Nanobody mutations at the surface of an Acidobacteriota toxin

The target was a toxin from Acidobacteriota, or possibly one domain of it. The binding site combined a helical surface, bearing both hydrophobic and polar side chains, with a strand near the N-terminus. The binder was a nanobody (VHH).

Target sequence: MANSYKITEFAVSDLKEIWEYIAEFNSESASRTINELTEKFHLLANNPMLGRTEHDYIIGLRSFPYKKYVIYYFPTENGVEIYRVFHGARNIEDSFEDYFEGLKS

Starting nanobody: EVQLVESGGGLVQAGGSLRLSCAASGSISDSFVMRWYRQAPGKQRELVASITDTGSTTYVDSVKGRFTISRDNAENTLYLQMNSLKPEDTAVYYCWDFQITDQIGQYWGQGTQVTVSS

Co-folded model of the target and the binder:
Amino acid sequence: MANSYKITEFAVSDLKEIWEYIAEFNSESASRTINELTEKFHLLANNPMLGRTEHDYIIGLRSFPYKKYVIYYFPTENGVEIYRVFHGARNIEDSFEDYFEGLKS
Amino acid sequence: EVQLVESGGGLVQAGGSLRLSCAASGSISDSFVMRWYRQAPGKQRELVASITDTGSTTYVDSVKGRFTISRDNAENTLYLQMNSLKPEDTAVYYCWDFQITDQIGQYWGQGTQVTVSS
């Protein structure tokens, strides 16, 4: 299969937070936003090298912007693994410290 | 793949009550948001009620105070308690399940007919 994505538990939490934030204003808009992001996950699964390399944060990491969001992912043998989905103004360095803390365990 | 089957629809007189059930073939513990939608003849499908995995609920204004959405994760079932039914509530009612796991999935039931007579 050349077009599959998987979502890390970190990105699952990110997507739920995005949904909850938007749903305070409009529940249909929240669902539509997640659907649009999912379409980008499919696009990236079919085109894993489409995003920008982010070696400075994590070796192999790539990023792909969509609207006010940035999708962080790793290419895999059969597609992509969606690592995080952040609002574009977020401090990325602080957000990745949890990843490094997990590796130390 | 989750399969959803609605039941509990039927013919009821105005002012009556019905309880709709939506049985899921898999665990709904992974369901982030579940909803009831309805579609009356010649109209677009509309959201009726929504419930999240933490139990937070929302309703369209026309059913507030009359309808109650709930979920029972142990029974893998979503419910819609419909009280004080009006002819305007006549529609096919659809269950919808939105799962955010290592995959994102959206699943629809086949629908159950609710008919409210005067």

All structures and all effects on binding described here came from computation, not from experiment. Residues are numbered sequentially along each chain, not by an antibody scheme.

In the starting model, the nanobody's CDR1 placed F32 and V33 against target W19 and hydrogen-bonded through R35 to target S27 and S31. D53 in CDR2 formed a salt bridge with target K16. CDR3 followed the target strand at Y5 and I7 and rested its F98, I100 and I104 side chains on the helical surface. Each variant was compared with the reference, the best design up to that point. All mutations were in the nanobody.

Variant 1. F32Y+V33I+T101N altered CDR1, where F32 lay against target K16, W19 and E20 and V33 against W19, and CDR3, where T101 grazed target I7 and V12. The variant came out far behind in the prediction. It had no reliable pose from which to read contacts. Both CDR1 side chains had grown, so crowding at W19 was possible, but no single mutation could be blamed.

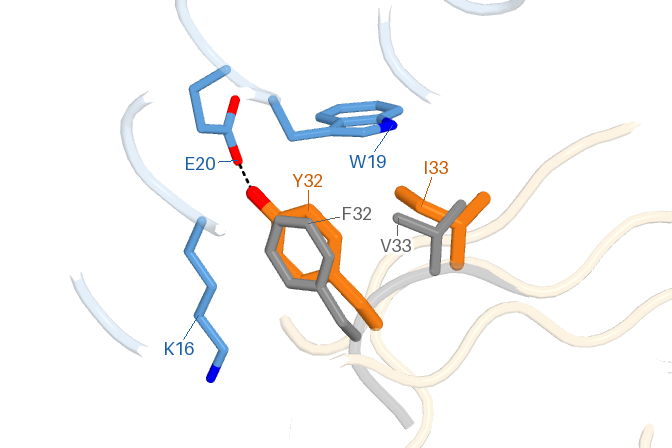
F32Y and V33I beside target K16, W19 and E20, with old side chains in gray, new ones in orange and target residues in blue. These views use one predicted model apiece and draw its polar contacts as dashes; only those that persist from model to model count as bonds in the text.

Variant 2. F32D+D102F replaced the ring covering target K16, W19 and E20, along with the CDR3 residue whose backbone hydrogen-bonded to that of target I7. Predicted affinity was much lower, and the binder could not be placed with confidence. Aspartate would offer little surface to W19 and bring a negative charge near E20, although D102F may also have contributed.

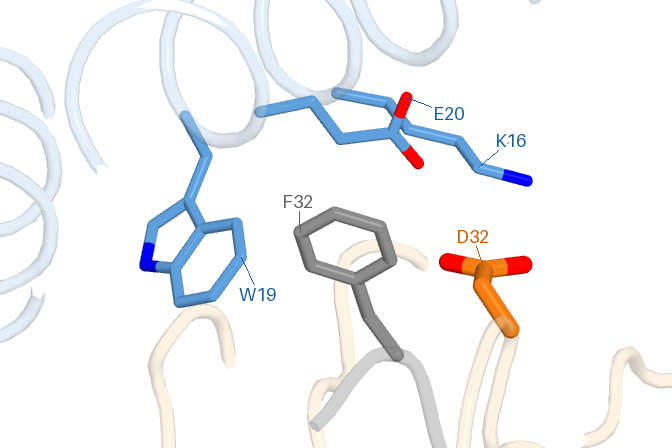
F32D with target K16, W19 and E20.

Variant 3. D102N alone changed the residue paired with the backbone of target I7. The modelled interface deteriorated. N102 only brushed target Y5, K6 and I7, and the neighboring binder residue Q103 lost its hydrogen bond and packing with Y5. Removing the charge may have weakened an attraction to target K6 or altered the loop's shape: a side chain can affect a bond made by its backbone.

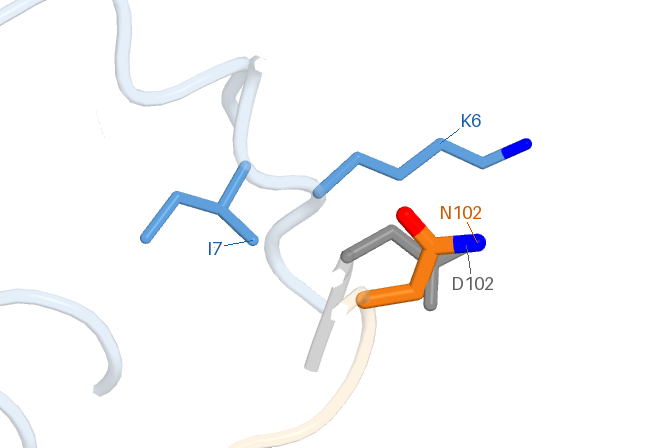
D102N next to target K6 and I7.

Variant 4. F98L+D102T changed two CDR3 residues, F98, which rested on target I34, and D102, the backbone partner of target I7. Predicted binding was improved, and this became the reference. L98 had no persistent target contact, while T102 kept the backbone bond, showing that the pairing did not require a negative charge. Threonine's preference for extended backbones may have helped, as may the smaller residue at 98, but the contacts did not explain the gain.

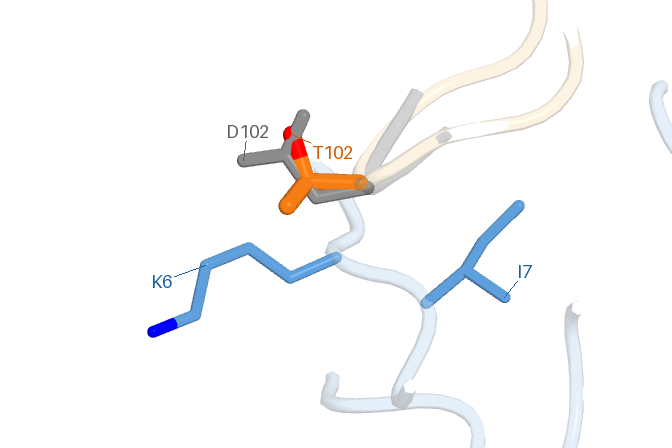
D102T next to target K6 and I7.

Variant 5. R35I+I104T replaced residues in CDR1 and CDR3. R35 had hydrogen-bonded to target S27 and S31 and formed a salt bridge with E28. I104 had made a backbone hydrogen bond to target Y5 and packed against I7, I34 and F41. Computed binding went down sharply. The pose shifted, leaving both new residues with only glancing contacts. Binder W96 picked up target I34 and N35, but D53 lost its salt bridge to K16, and I100 left V12 and L15. Removing a polar network and a hydrophobic anchor together probably cost the binder its original seat.

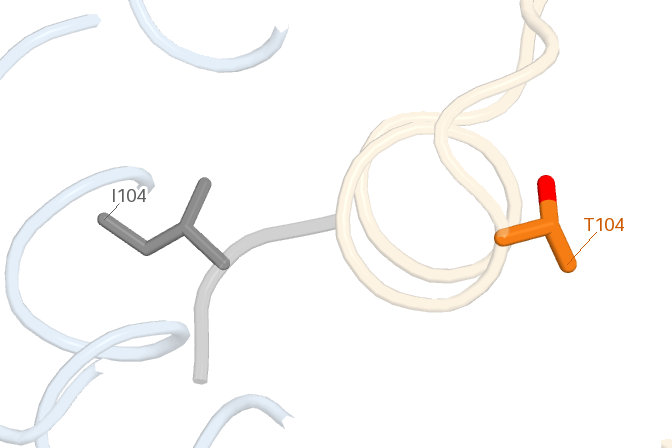
I104T with the reference binder laid onto the variant's pose, and no target residue near enough to draw.

Variant 6. Q99F put an aromatic ring at a CDR3 position that had no consistent contact with the target. It came out behind in the prediction. F99 found no partner either, and binder Q103 stopped packing against target Y5. An indirect effect on the loop's shape was a possible cause.

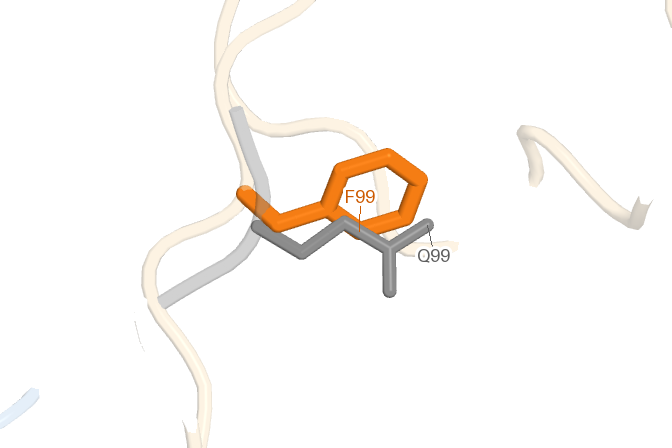
Q99F, with no target residue near enough to draw.

Variant 7. R35N shortened the CDR1 side chain that bonded to target S27, E28 and S31. Predicted binding was greatly reduced, and no dependable pose emerged. This single mutation isolated the importance of R35. Asparagine can donate hydrogen bonds, but it presumably lacked the reach and positive charge that these partners called for.

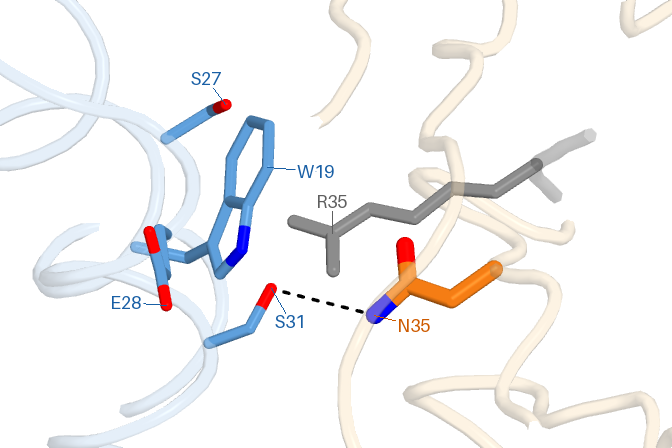
R35N with target W19, S27, E28 and S31.

Variant 8. F32D+V33M+Q103D changed both CDR1 residues lying on target W19, plus Q103, which packed against target Y5 and hydrogen-bonded to its backbone. The modelled interface deteriorated severely, leaving the binder's position uncertain. Aspartate at 32 was again a suspect, but the mutations disturbed the helical and strand contacts at once, and their effects could not be separated.

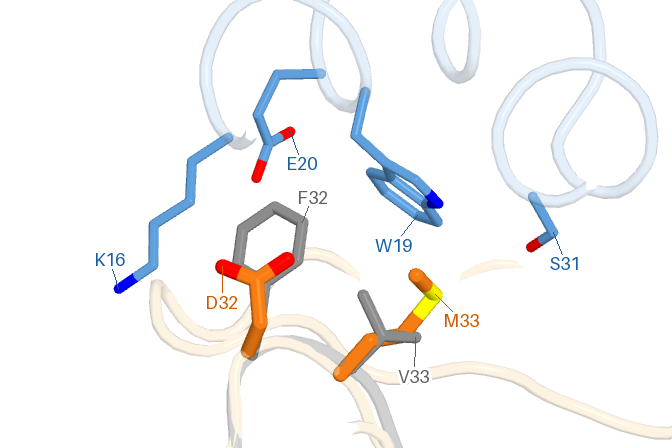
F32D and V33M near target K16, W19, E20 and S31, with the variant laid onto the reference pose.

Variant 9. V33F+T58H+T101F enlarged one residue in each CDR. V33 had packed against target W19, T58 had no regular partner, and T101 had lightly touched target I7 and V12. Computed binding went far down, with no trustworthy pose. A phenyl ring may not have fitted where valine met W19, though the other two mutations remained possible causes.

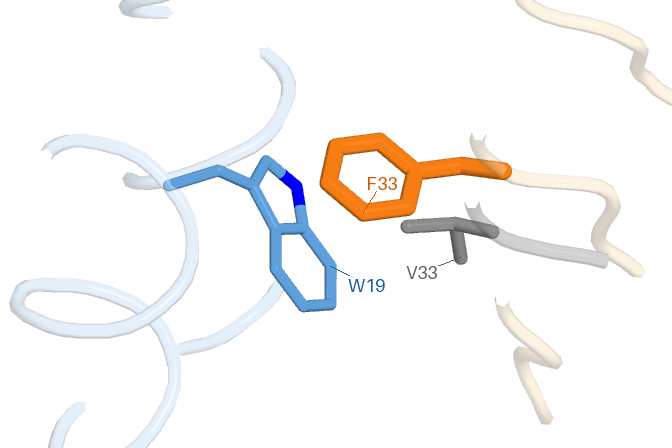
V33F beside target W19.

Variant 10. T52L+Q99F+G105H changed one CDR2 and two CDR3 residues, none of which had a steady hold on the target. Predicted affinity was higher, and all three mutations were carried forward. L52 skimmed target W19 and E20, F99 and H105 made no lasting contact, and binder R35 now packed against W19. The gain may have come from a subtle resettling of the loops. Q99F had been unfavorable alone, so its companions either outweighed it or changed its effect.

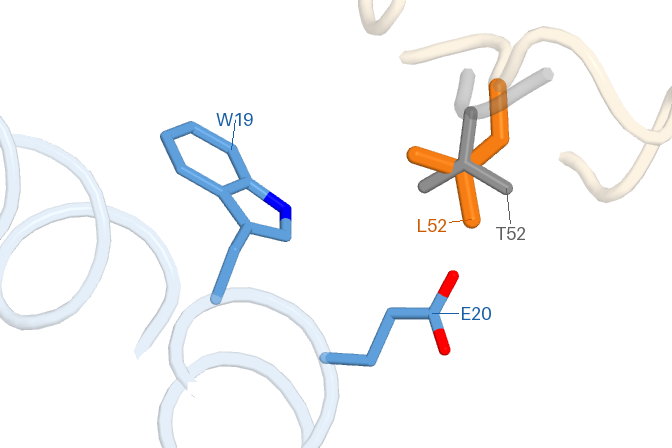
T52L near target W19 and E20.

Variant 11. R35F exchanged the arginine, then lying against target W19 and hydrogen-bonding to S27 and S31, for an aromatic residue. The variant fell far behind in the prediction and yielded no credible pose. Phenylalanine could in principle pack against tryptophan, but its side chain donates no hydrogen bonds, so bulk alone seemed insufficient here.

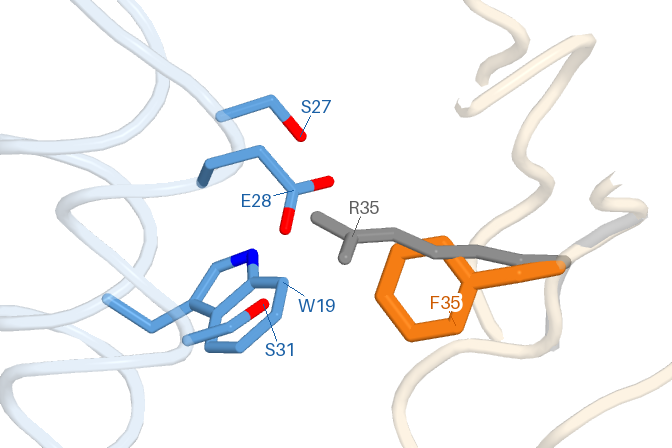
R35F near target W19, S27, E28 and S31, with the variant laid onto the reference pose.

Variant 12. S50I+I104S changed S50 in CDR2, which only grazed target S27, and I104, which bonded to target Y5 through its backbone and packed against I7, I34, T38 and F41. Predicted binding was strongly reduced, and the placement became unreliable. Serine would leave that largely hydrophobic patch unfilled, a likely cause, although S50I was never tested separately.

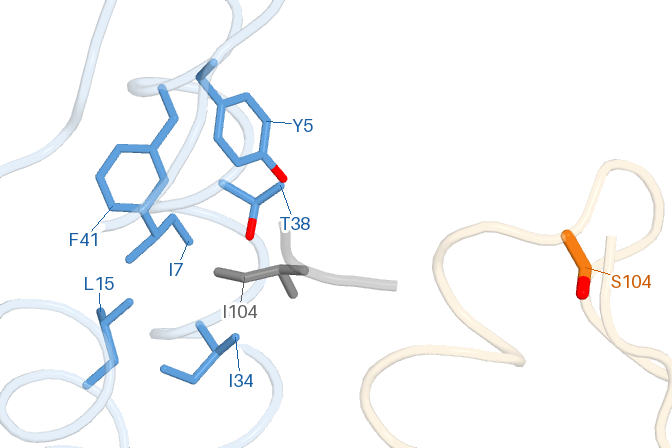
I104S among target Y5, I7, L15, I34, T38 and F41, with the variant laid onto the reference pose.

Variant 13. L52A trimmed the CDR2 leucine that skimmed target W19 and E20. The modelled interface improved, making this the new reference. A52 had no stable target contact, so new packing at this position did not explain the result. Leucine may have been somewhat too bulky for the edge of the interface.

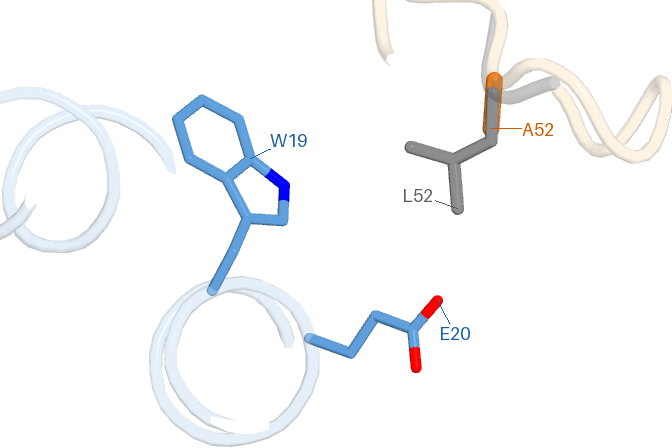
L52A near target W19 and E20.

Variant 14. A52T+T102D restored two starting residues, replacing an alanine without steady contacts and the threonine paired with the backbone of target I7. Predicted binding was essentially unchanged, and the reference was kept. T52 brushed target W19, and D102 retained the backbone bond. Binder F32 gained packing on target E20, while R35 and L98 lost theirs on W19. Both positions appeared to tolerate either residue, unless opposing effects had cancelled.

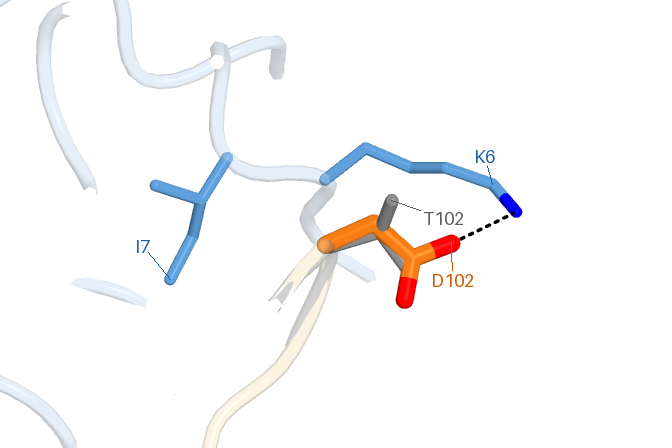
T102D next to target K6 and I7.

Variant 15. V33L+R35V changed two CDR1 residues that packed against target W19, with R35 also bonding to S27, E28 and S31. Predicted affinity was far lower, and the model settled on no convincing pose. Given the earlier single mutations at 35, losing arginine was probably enough, so little could be learned about leucine at 33.

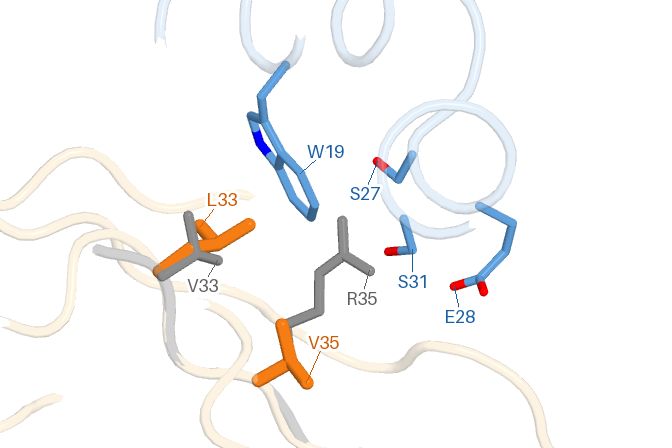
V33L and R35V near target W19, S27, E28 and S31, with the variant laid onto the reference pose.

Variant 16. F32L+L98F+I100V exchanged hydrophobic residues for others of different size. F32 had covered target K16 and W19, L98 had come to rest on W19, and I100 lay on V12, L15 and K16. Computed binding went down steeply, with no pose secure enough to interpret. Phenylalanine at 98 had been compatible with the starting pose, which cast more suspicion on the smaller side chains at 32 and 100, without proving either responsible.

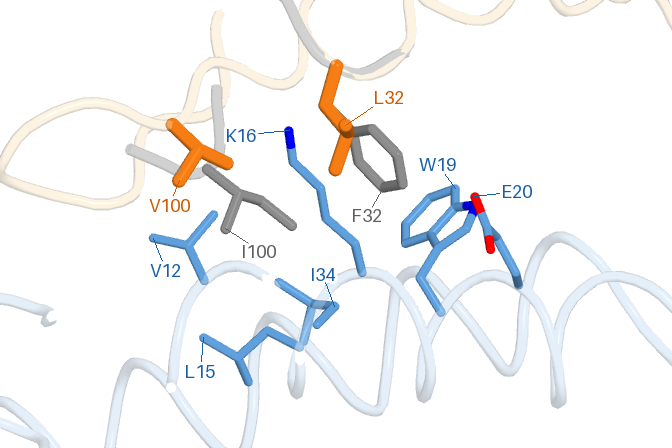
F32L and I100V near target V12, L15, K16, W19, E20 and I34, with the variant laid onto the reference pose.

Variant 17. I104F enlarged the CDR3 residue that hydrogen-bonded to target Y5 and nestled against I7, I34 and F41. It came out far behind in the prediction. The binder shifted, and F104 lay against target I34, N35 and T38 instead. Binder R35 lost its packing on W19 and its hydrogen bonds to the S27 backbone and S31. The ring was probably the wrong size or shape for the space isoleucine had filled, and the disturbance reached as far as CDR1.

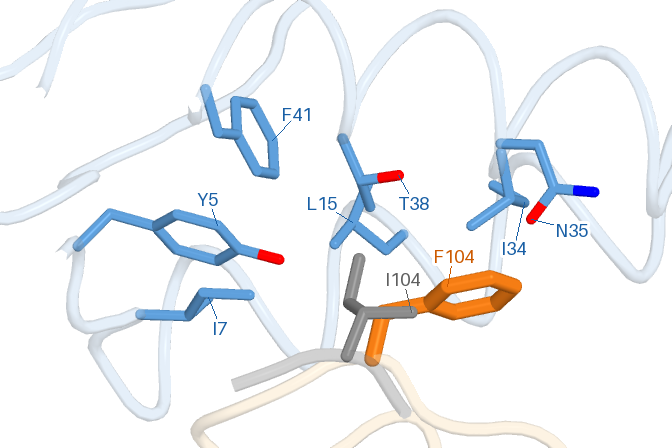
I104F among target Y5, I7, L15, I34, N35, T38 and F41.

The best design overall was variant 13, which carried T52A+F98L+Q99F+D102T+G105H relative to the start. Its predicted binding was greatly improved over that of the starting nanobody, and its interface was modelled with confidence.

Final nanobody: EVQLVESGGGLVQAGGSLRLSCAASGSISDSFVMRWYRQAPGKQRELVASIADTGSTTYVDSVKGRFTISRDNAENTLYLQMNSLKPEDTAVYYCWDLFITTQIHQYWGQGTQVTVSS

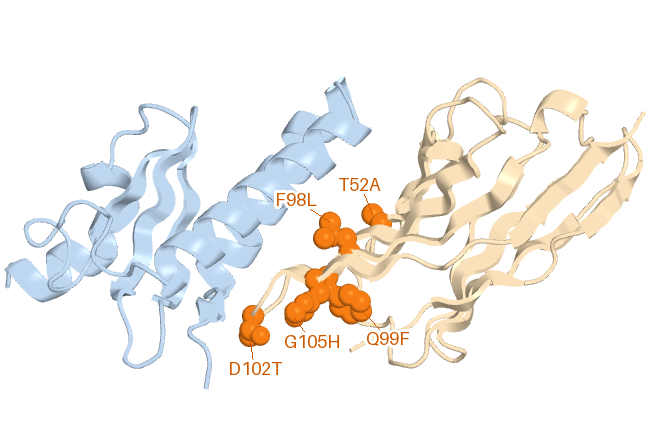
The final complex, with the target in pale blue, the binder in pale orange and side chains that differ from the start as orange spheres.

The predictions favored a binder that kept two anchors. One was arginine at 35, long and positively charged, lying across target W19 to reach S27, E28 and S31. The other was isoleucine at 104, a medium-sized, branched hydrophobic residue fitted against target I7, I34 and F41. Every variant that replaced either had much lower predicted affinity.

Around these anchors, the favored design surrounded target W19 with binder F32, V33, W96 and L98, and covered target V12, L15 and K16 with I100. The evidence for an aromatic ring at 32, a small hydrophobic residue at 33 and isoleucine at 100 came only from combined mutations and was less certain. Along the target strand, the predictions favored threonine or aspartate at 102 to keep the backbone pairing with I7, with Q103 holding Y5. Binder D53 and Q106 supplied polar partners for target K16 and N35, but were never varied.

The changes to avoid, according to the predictions, were shorter or uncharged residues at 35, small polar residues or phenylalanine at 104, asparagine at 102 and, more tentatively, extra bulk at 33 or 52. The computed gains came from adjusting the surroundings of the main contacts while leaving those contacts intact.